The binder covers a surface of the target made up of a helix, several strands and their adjoining loops, where nonpolar side chains lie among polar ones. The target sequence comes from protein FAR-RED ELONGATED HYPOCOTYL 3-like of Beta vulgaris subsp. vulgaris, and the binder is an 82-residue miniprotein. All structures and binding effects described here are computed predictions, not measurements.

Target sequence: MLYPQGHRQISGLSPYAKKLVGELTTAHVKPRHIMKAIEGAFPSLKPNMRYIYNCRDMLRRERSEDRNAAQEFLHQAVQNNYLFWLDSDEMGRVTHTFIAHPTSVNLVSTYLHVIYIDAMYKTNKYLYPLVEIVGVKPTNKNFLVVWALLQHEDAESYRWMLSTLKNLIGCVTPNVIVSDRDLALCKYISEVFPTSAHLLCT

Starting binder: MPFSADNPEYYAKKTKDGAILNFGGQQGSLNLEELEAFFFIFAKDEKNAEETLKRLKEKLDKSKNGIVAMKEVFEIIYKVRQ

Modelled complex:
């Protein structure tokens, strides 16, 4: 037994006990049952409910339920080996990025019906377009496939994004692509996906 | 082809005026203003973006080679508190 004995600091728990509290919290085990599990695994520790609640609160803050959707996307990207592409201009400056969820790419390839392309224009301080590409499950529920950051809302940026998407999904082609009425986007949807029906969303 | 958080070919490298991003051999540079813009897209607000940039600069400065894995860059972005 190599764990500290007899001292109850603010954290109060050994690193192994703290890890077990975290695992059981993630599994949605009630705090009372977490305390019983810690008591059984670390009998000399003698935890009480106050220490369990304090430990869970600390772990919840560390995991940060305060993340916005974009931060949560990056968190998932680190955990699940997302796909990343980068483009640069002739001076070597970053112009575009493209981030794809690998599981969602497989879902698009399986459900070849509809994708939506939505540009969230002026969602950031620097007015860079953020483009989301979204698939639809047979249950009519949407799932995020791609986040793309484009230097400009122009033909070259949209062509790059659509070509990257086409290369990613391979030989499959969506039956329907829904987008806004941006003329550059519409032109390059027809060029890159000539067999897909293109519908405009208002 | 796939990004791996532990892949050494995915990193940020310190430059005089910003950083170079490498995504598995695809490289591009960002100056400080462009780095702030990039972080602002993912940030809750300007303060969160500024703190994120500060922590990235500190991490790059403390690195002996000026290189920080992209895993660490992304972790700074989603772990920074206001």
């Amino acid at each position: 037994m190599l764990y500290p004995q007899g001292h109850r600091q603010i954290s109060g728990l050994s690193p192994y006990a703290k890890k077990l509290v975290g695992e059981l919290t993630t599994a949605h085990v009630k705090p009372r049952h977490i305390m019983k599990a810690i008591e059984g695994a670390f009998p000399s520790l003698k935890p009480n409910m106050r220490y369990i609640y304090n430990c869970r609160d600390m772990l919840r803050r560390e995991r940060s339920e305060d993340r916005n959707a974009a931060q949560e996307f990056l968190h998932q990207a680190v955990q699940n080996n997302y796909l990343f592409w980068l483009d640069s201009d002739e001076m070597g400056r970053v112009t575009h990025t493209f981030i794809a969820h690998p599981t969602s790419v497989n879902l698009v390839s399986t459900y070849l019906h509809v994708i939506y392309i939505d540009a969230m224009y002026k969602t950031n301080k620097y007015l860079y377009p953020l483009v989301e590409i979204v698939g639809v499950k047979p249950t009519n529920k949407n799932f995020l496939v791609v986040w793309a950051l484009l230097q400009h809302e122009d033909a070259e940026s949209y062509r790059w994004m659509l070509s990257t998407l086409k290369n990613l999904i391979g030989c499959v082609t969506p039956n329907v692509i829904v987008s806004d009425r941006d003329l550059a986007l519409c032109k390059y949807i027809s060029e890159v996906f000539p067999t897909s029906a293109h519908l405009l969303c208002t | 082809m796939p990004f791996s958080a532990d892949n050494p070919e995915y990193y940020a490298k310190k430059t005089k005026d910003g950083a170079i991003l490498n995504f598995g051999g695809q490289q591009g540079s960002l100056n400080l203003e462009e780095l702030e813009a990039f972080f602002f897209i993912f940030a809750k607000d300007e303060k969160n973006a500024e703190e994120t940039l500060k922590r990235l600069k500190e991490k790059l400065d403390k690195s002996k080679n000026g290189i920080v894995a992209m895993k660490e860059v992304f972790e700074i972005i989603y772990k920074v508190r206001q």

Each trial introduces mutations into the template, meaning the best design so far, and is compared with it.

## Trial 1: Leu30 and Glu33

The binder receives methionine in place of Leu30, which rests against target Val94 from the third strand, and lysine in place of Glu33, a first-helix residue with no stable target contact. The pair is predicted to help binding, and both mutations enter the template. Met30 keeps the Val94 contact and Lys33 finds no steady partner, so the contacts neither explain the gain nor assign it to either mutation.

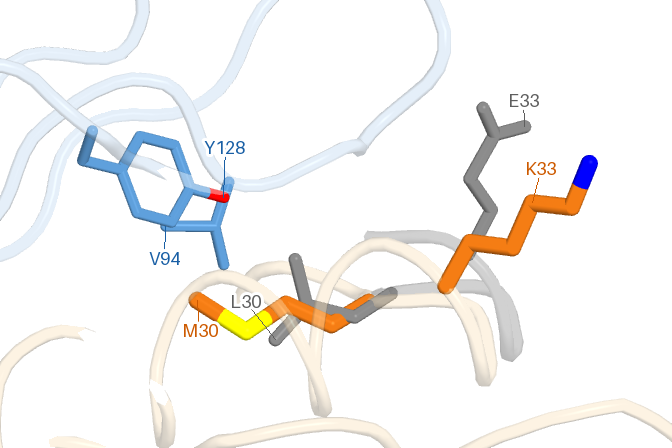
Methionine in place of Leu30 and lysine in place of Glu33, with old side chains gray, new ones orange, and target Val94 and Tyr128 blue. These views use one predicted model apiece and draw its polar contacts as dashes; the description keeps to bonds found in a majority of the models.

## Trial 2: Phe42 and Gln82

Tyrosine in place of Phe42 accompanies arginine in place of the terminal Gln82, which has no consistent contact. Phe42, in the first helix, lies against target Ala70, Leu74 and Trp147, and its backbone hydrogen-bonds to Asn68. Predicted affinity falls below the template's. The pose shifts, Tyr42 trades Ala70 and Asn68 for target Ile99, and Arg82 grazes target Gln71. A hydroxyl may suit this nonpolar site poorly, although the two mutations cannot be separated.

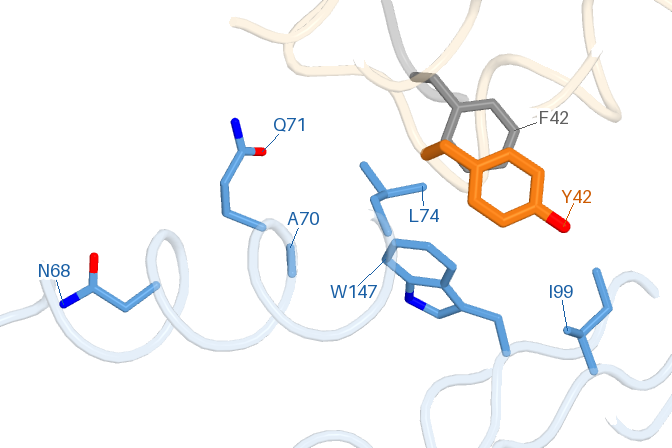
Tyrosine in place of Phe42, with target Asn68, Ala70, Leu74, Ile99 and Trp147.

## Trial 3: Gly28

This trial puts alanine in place of Gly28, a third-strand residue in faint contact with target Leu86, Ser88, Gly92 and Val94. Introducing it sharply decreases predicted affinity, and the binder can no longer be placed reliably. The strand probably runs too close to the target to admit even a methyl group, or needs a backbone conformation that favors glycine.

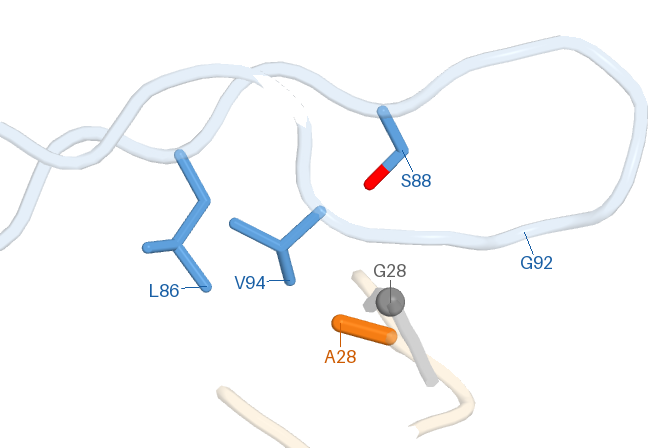
Alanine in place of Gly28, with target Leu86, Ser88, Gly92 and Val94.

## Trial 4: Phe42

Threonine in place of Phe42 replaces the ring that meets target Ala70, Leu74 and Trp147. The mutation is predicted to hurt binding. Thr42 retains Leu74 and Trp147 in a shifted pose, but loses Ala70 and the backbone bond to Asn68. Threonine and tyrosine both bring a hydroxyl here, which suggests that the site prefers a wholly nonpolar side chain.

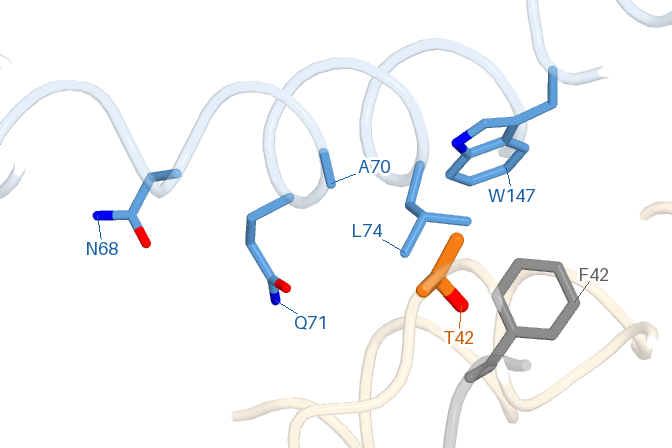
Threonine in place of Phe42, with target Asn68, Ala70, Leu74 and Trp147.

## Trial 5: Ser29

The third strand takes aspartate in place of Ser29, whose backbone pairs with target Gly92 and Val94 and whose hydroxyl bonds to the Gly92 backbone. Modelled affinity is diminished relative to the template. Asp29 preserves the pairing and meets target Arg93, but the hydroxyl bond is gone and the pose moves. A short side chain holding charge close to the paired backbone may be awkward here.

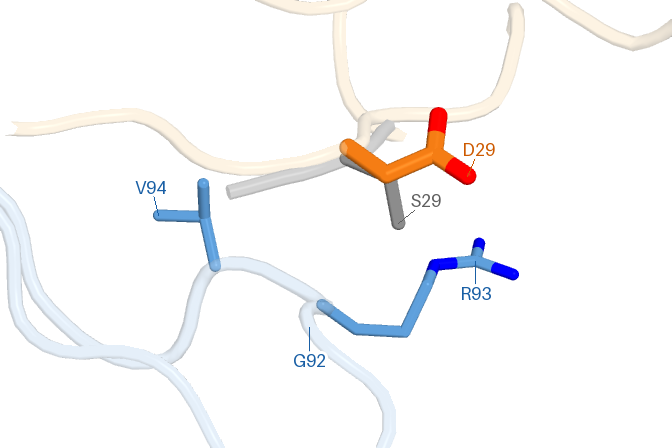
Aspartate in place of Ser29, with target Gly92, Arg93 and Val94.

## Trial 6: Leu21 and Phe40

The mutations are glutamate in place of Leu21, which brushes target Leu86 from the second strand, and leucine in place of Phe40, which leans on target Lys122 and Tyr126 from the first helix. Introducing them greatly decreases predicted affinity, leaving no dependable model of the complex. A charge in nonpolar surroundings or the loss of an aromatic ring could each be responsible.

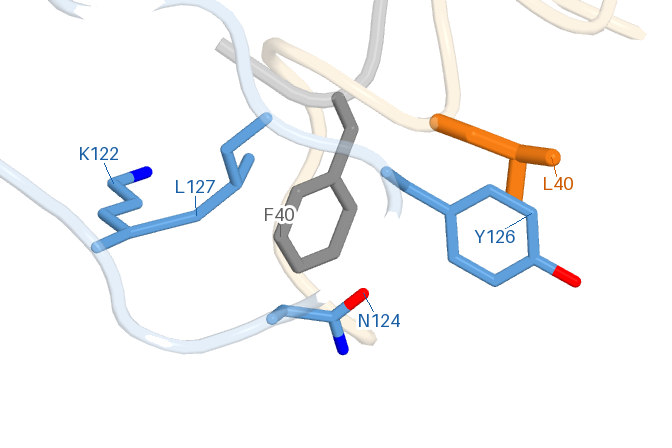
Leucine in place of Phe40, laid onto the earlier design's pose, with target Lys122, Asn124, Tyr126 and Leu127.

## Trial 7: Phe23 and Gly28

Methionine in place of Phe23 removes a second-strand ring lying against target Phe84 and Leu86, while tyrosine in place of Gly28 adds one near Leu86 and Val94. Together they are predicted to hurt binding severely, and the binder's position becomes uncertain. Given the result with alanine, position 28 could account for this alone, so the effect of Met23 is unknown.

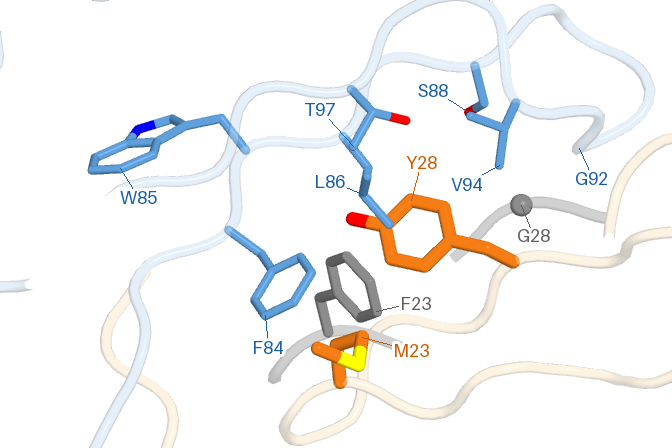
Methionine in place of Phe23 and tyrosine in place of Gly28, with target Phe84, Leu86, Ser88 and Val94.

## Trial 8: Leu21

Here tyrosine in place of Leu21 alters the residue that lightly meets target Leu86. Computed affinity drops below that of the template. Tyr21 has no lasting target contact, and in the shifted pose binder Phe38 and Ile41 lose target Leu149 and Tyr128, respectively. Leucine may help to support the binder's own fold, a role that tyrosine and glutamate could both fill poorly.

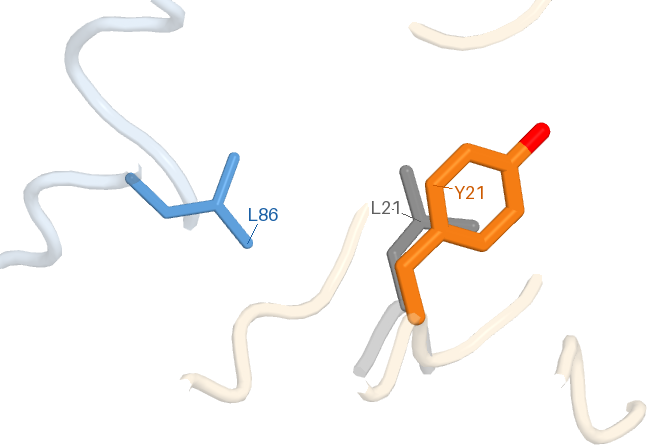
Tyrosine in place of Leu21, with target Leu86.

## Trial 9: Ala37

The first helix takes leucine in place of Ala37, which sits against target Tyr126. Introducing it decreases predicted affinity. Leu37 reaches target Tyr128 as well, but binder Phe40 loses Tyr126, and binder Phe3 loses its backbone bond to target Tyr82. The added bulk seems to displace existing contacts, outweighing what it contributes.

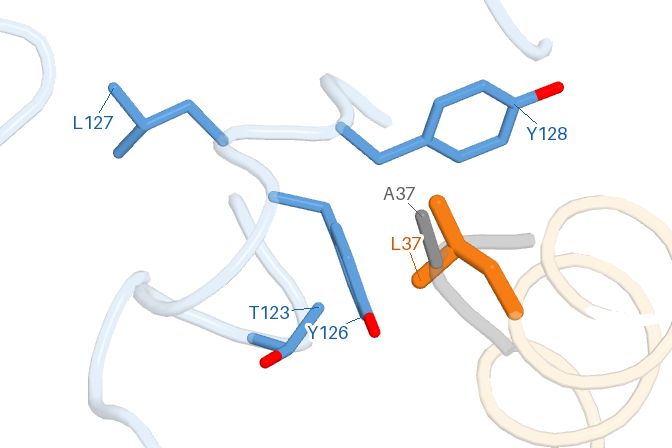
Leucine in place of Ala37, with target Thr123, Tyr126, Leu127 and Tyr128.

## Trial 10: Gln26

Leucine in place of Gln26 changes a third-strand residue that lies against target Trp85. It is predicted to hurt binding greatly, and no trustworthy pose emerges. In the starting design the glutamine hydrogen-bonds to the backbone of target Leu86, so the likely cost is the loss of an amide able to satisfy this strand edge.

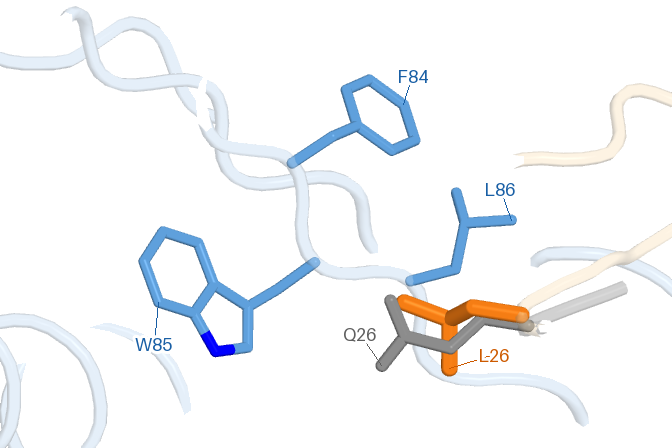
Leucine in place of Gln26, with target Phe84, Trp85 and Leu86.

## Trial 11: Glu34

The first helix receives tyrosine in place of Glu34, which only skims target Arg93 and Gln151. Predicted affinity improves, and the variant becomes the template. Tyr34 settles against target Val94, Thr95, Tyr128 and Leu149, and hydrogen-bonds to the Thr97 side chain and the backbones of Thr97 and Leu149. Its ring probably fills underused surface while its hydroxyl satisfies polar groups there. The pose also shifts, giving binder Gln26 a bond to the backbone of target Phe84.

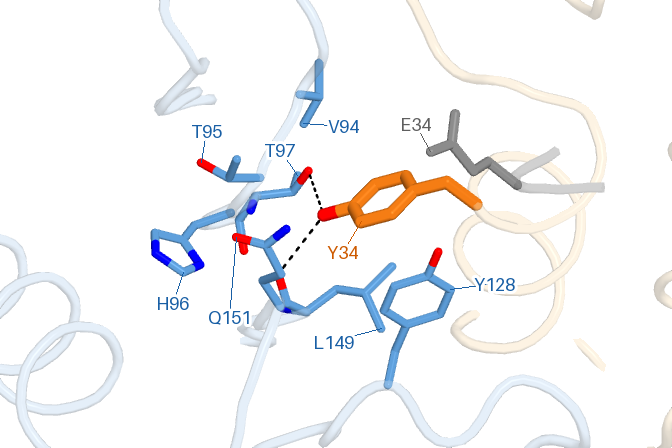
Tyrosine in place of Glu34, with target Val94, Thr95, Thr97, Tyr128 and Leu149.

## Trial 12: Ser29

Glutamate in place of Ser29 revisits the residue bonded to target Gly92 and Val94. Introducing it increases predicted affinity, and it joins the template. Glu29 keeps only the backbone pairing, while binder Phe23 gains target Tyr82 and binder Glu75 gains target Val78. Both acidic replacements give up the serine's hydroxyl bond, so that loss cannot alone explain the aspartate result. Glutamate may hold its charge farther from the backbone, but the two are tested on different templates and the reason remains uncertain.

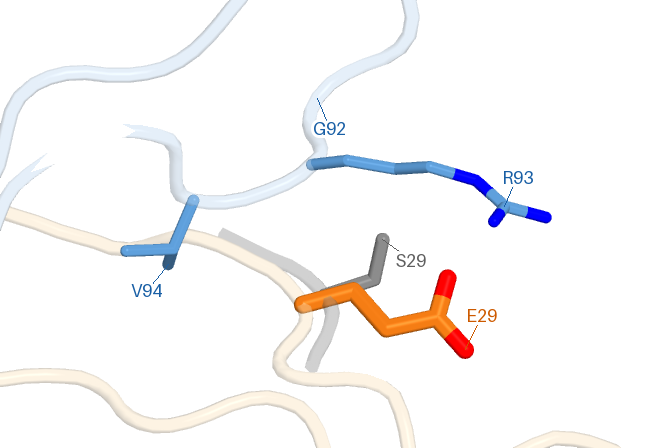
Glutamate in place of Ser29, with target Gly92, Arg93 and Val94.

## Trial 13: Asp6

A loop near the binder's N terminus takes asparagine in place of Asp6, which has no regular target contact. The mutation is predicted to hurt binding. Asn6 meets target Asn80, but binder Phe23 and Phe74 both lose target Tyr82. The new peripheral contact may be poor compensation for this aromatic packing.

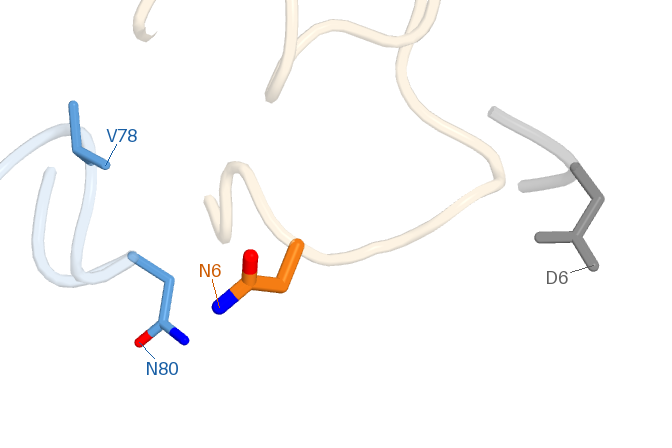
Asparagine in place of Asp6, the old binder laid onto the new pose, with target Val78 and Asn80.

## Trial 14: Ala5 and Gly28

Proline in place of Ala5, a loop residue without a steady target partner, is combined with leucine in place of Gly28, close to target Leu86 and Val94. Modelled affinity falls far below the template's, with no credible placement of the binder. The loss of glycine is again the likelier cause, although this trial does not isolate it.

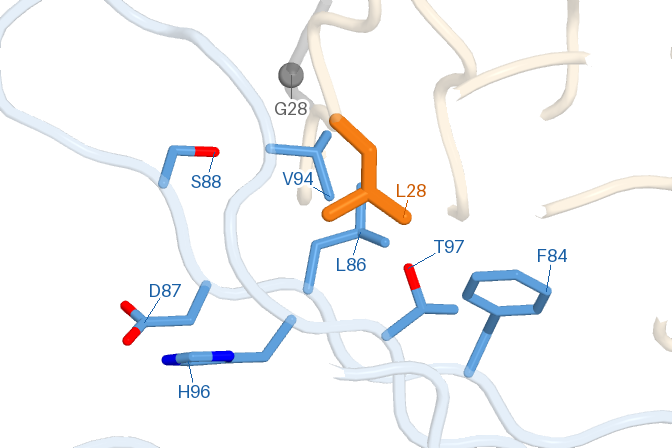
Leucine in place of Gly28, laid onto the earlier design's pose, with target Phe84, Leu86, Ser88 and Val94.

## Trial 15: Arg81

The third helix receives tyrosine in place of Arg81, which loosely meets target Arg67, Asn68, Ala70, Gln71 and Leu74. Introducing it decreases predicted affinity. Tyr81 finds no stable partner, and the template's contacts with target Tyr82 through Phe23 and with target Val78 through Glu75 disappear, although binder Lys44 gains a salt bridge to target Glu132. A flexible side chain may follow this largely polar edge better than a ring.

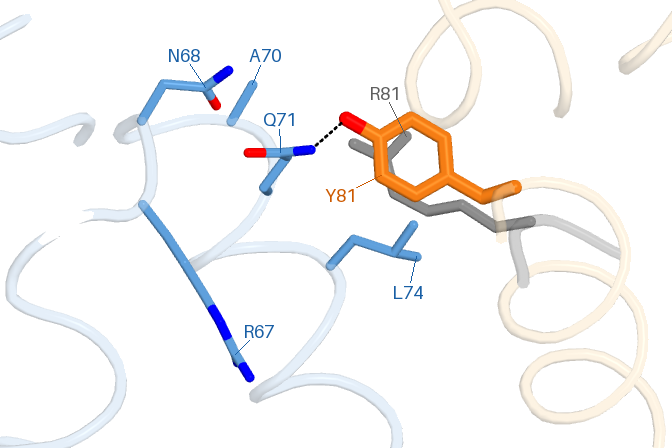
Tyrosine in place of Arg81, with target Arg67, Asn68, Ala70, Gln71 and Leu74.

## Trial 16: Tyr78

Leucine in place of Tyr78 changes a third-helix residue resting on target Leu74. It is predicted to hurt binding. Leu78 keeps Leu74 and adds target His75 and Val78, yet binder Phe23 and Phe74 lose target Tyr82. As in trial 13, a local gain appears to come at the expense of aromatic packing elsewhere.

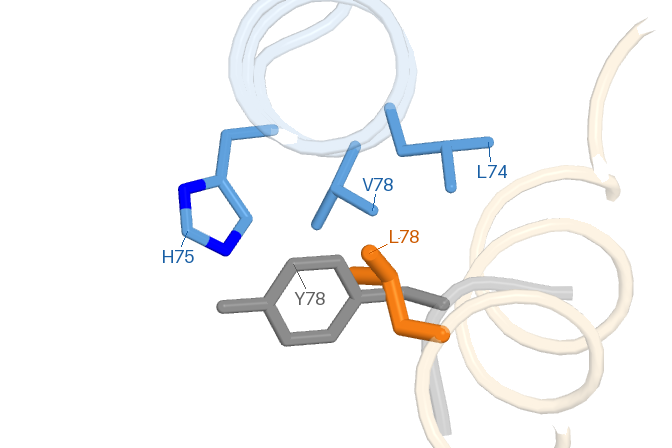
Leucine in place of Tyr78, with target Leu74, His75 and Val78.

## Trial 17: Gly28

Leucine in place of Gly28 is now tested alone, beside target Leu86, Ser88, Gly92 and Val94. Predicted affinity is greatly diminished, and the complex cannot be modelled with confidence. Leucine therefore suffices for a loss like that of trial 14, supporting the inference that this position tolerates no side chain.

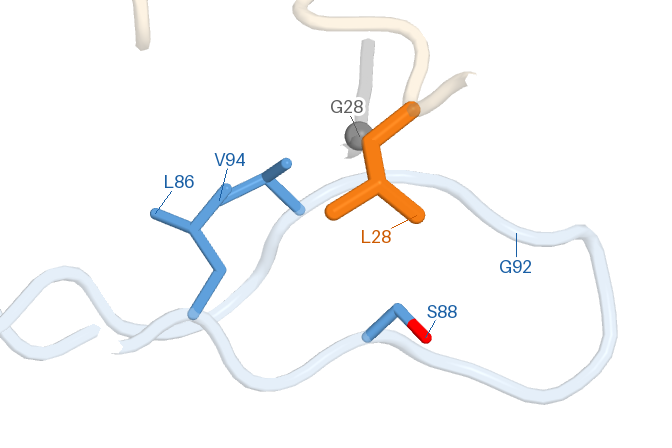
Leucine in place of Gly28, with target Leu86, Ser88, Gly92 and Val94.

## Trial 18: Glu50

The second helix takes isoleucine in place of Glu50, which forms a salt bridge with target Lys125. Introducing it decreases predicted affinity. Ile50 makes no persistent contact, and binder Glu36 also loses its bridge to Lys125. This lysine probably needs acidic partners, for which a nonpolar side chain is no substitute.

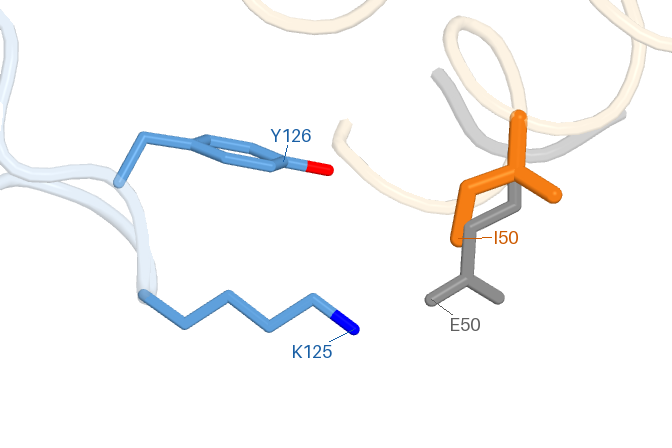
Isoleucine in place of Glu50, with target Lys125 and Tyr126.

## The resulting design

The best design is the template established in trial 12, carrying Glu29, Met30, Lys33 and Tyr34. It is predicted to bind far better than the starting design, through a confidently modelled interface.

Final binder: MPFSADNPEYYAKKTKDGAILNFGGQQGEMNLKYLEAFFFIFAKDEKNAEETLKRLKEKLDKSKNGIVAMKEVFEIIYKVRQ

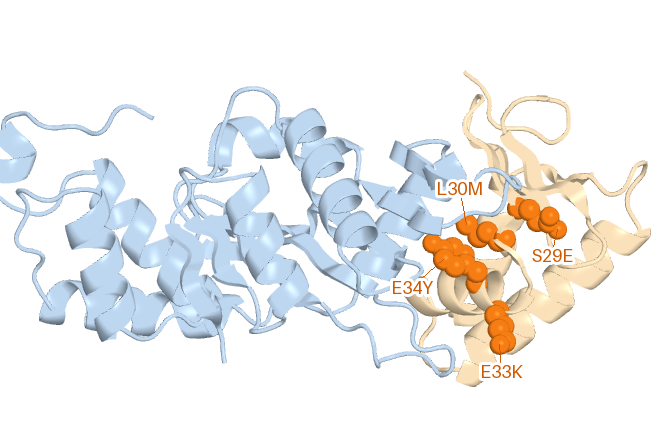
The final complex, with the target pale blue, the binder pale orange and side chains that differ from the start as orange spheres.

The predictions favor a binder that follows the target's strands closely. Glycine at binder position 28 appears to permit the approach, the amide of Gln26 bonds to the backbone of target Phe84 and Leu86, and the backbone at position 29, preferably glutamate, pairs with target Gly92 and Val94.

They also favor nonpolar coverage from the first helix. Binder Tyr34 combines packing against target Val94, Tyr128 and Leu149 with hydrogen bonding around Thr97, while Phe42 covers target Phe73, Leu74 and Trp147. Binder Phe38 and Ile41, neither of them varied, add further packing. Elsewhere, binder Phe23 and Phe74 meet target Tyr82 and Phe84, Tyr78 rests on target Leu74, and the acidic Glu36 and Glu50 complement target Lys125.

Within the binder, the predictions argue against any side chain at position 28, a nonpolar residue at 26 or 50, a hydroxyl at 42, aspartate at 29, added bulk at 37 and tyrosine at 21 or 81. They favor new contacts that fill unused surface over peripheral gains that disturb the aromatic packing around target Tyr82.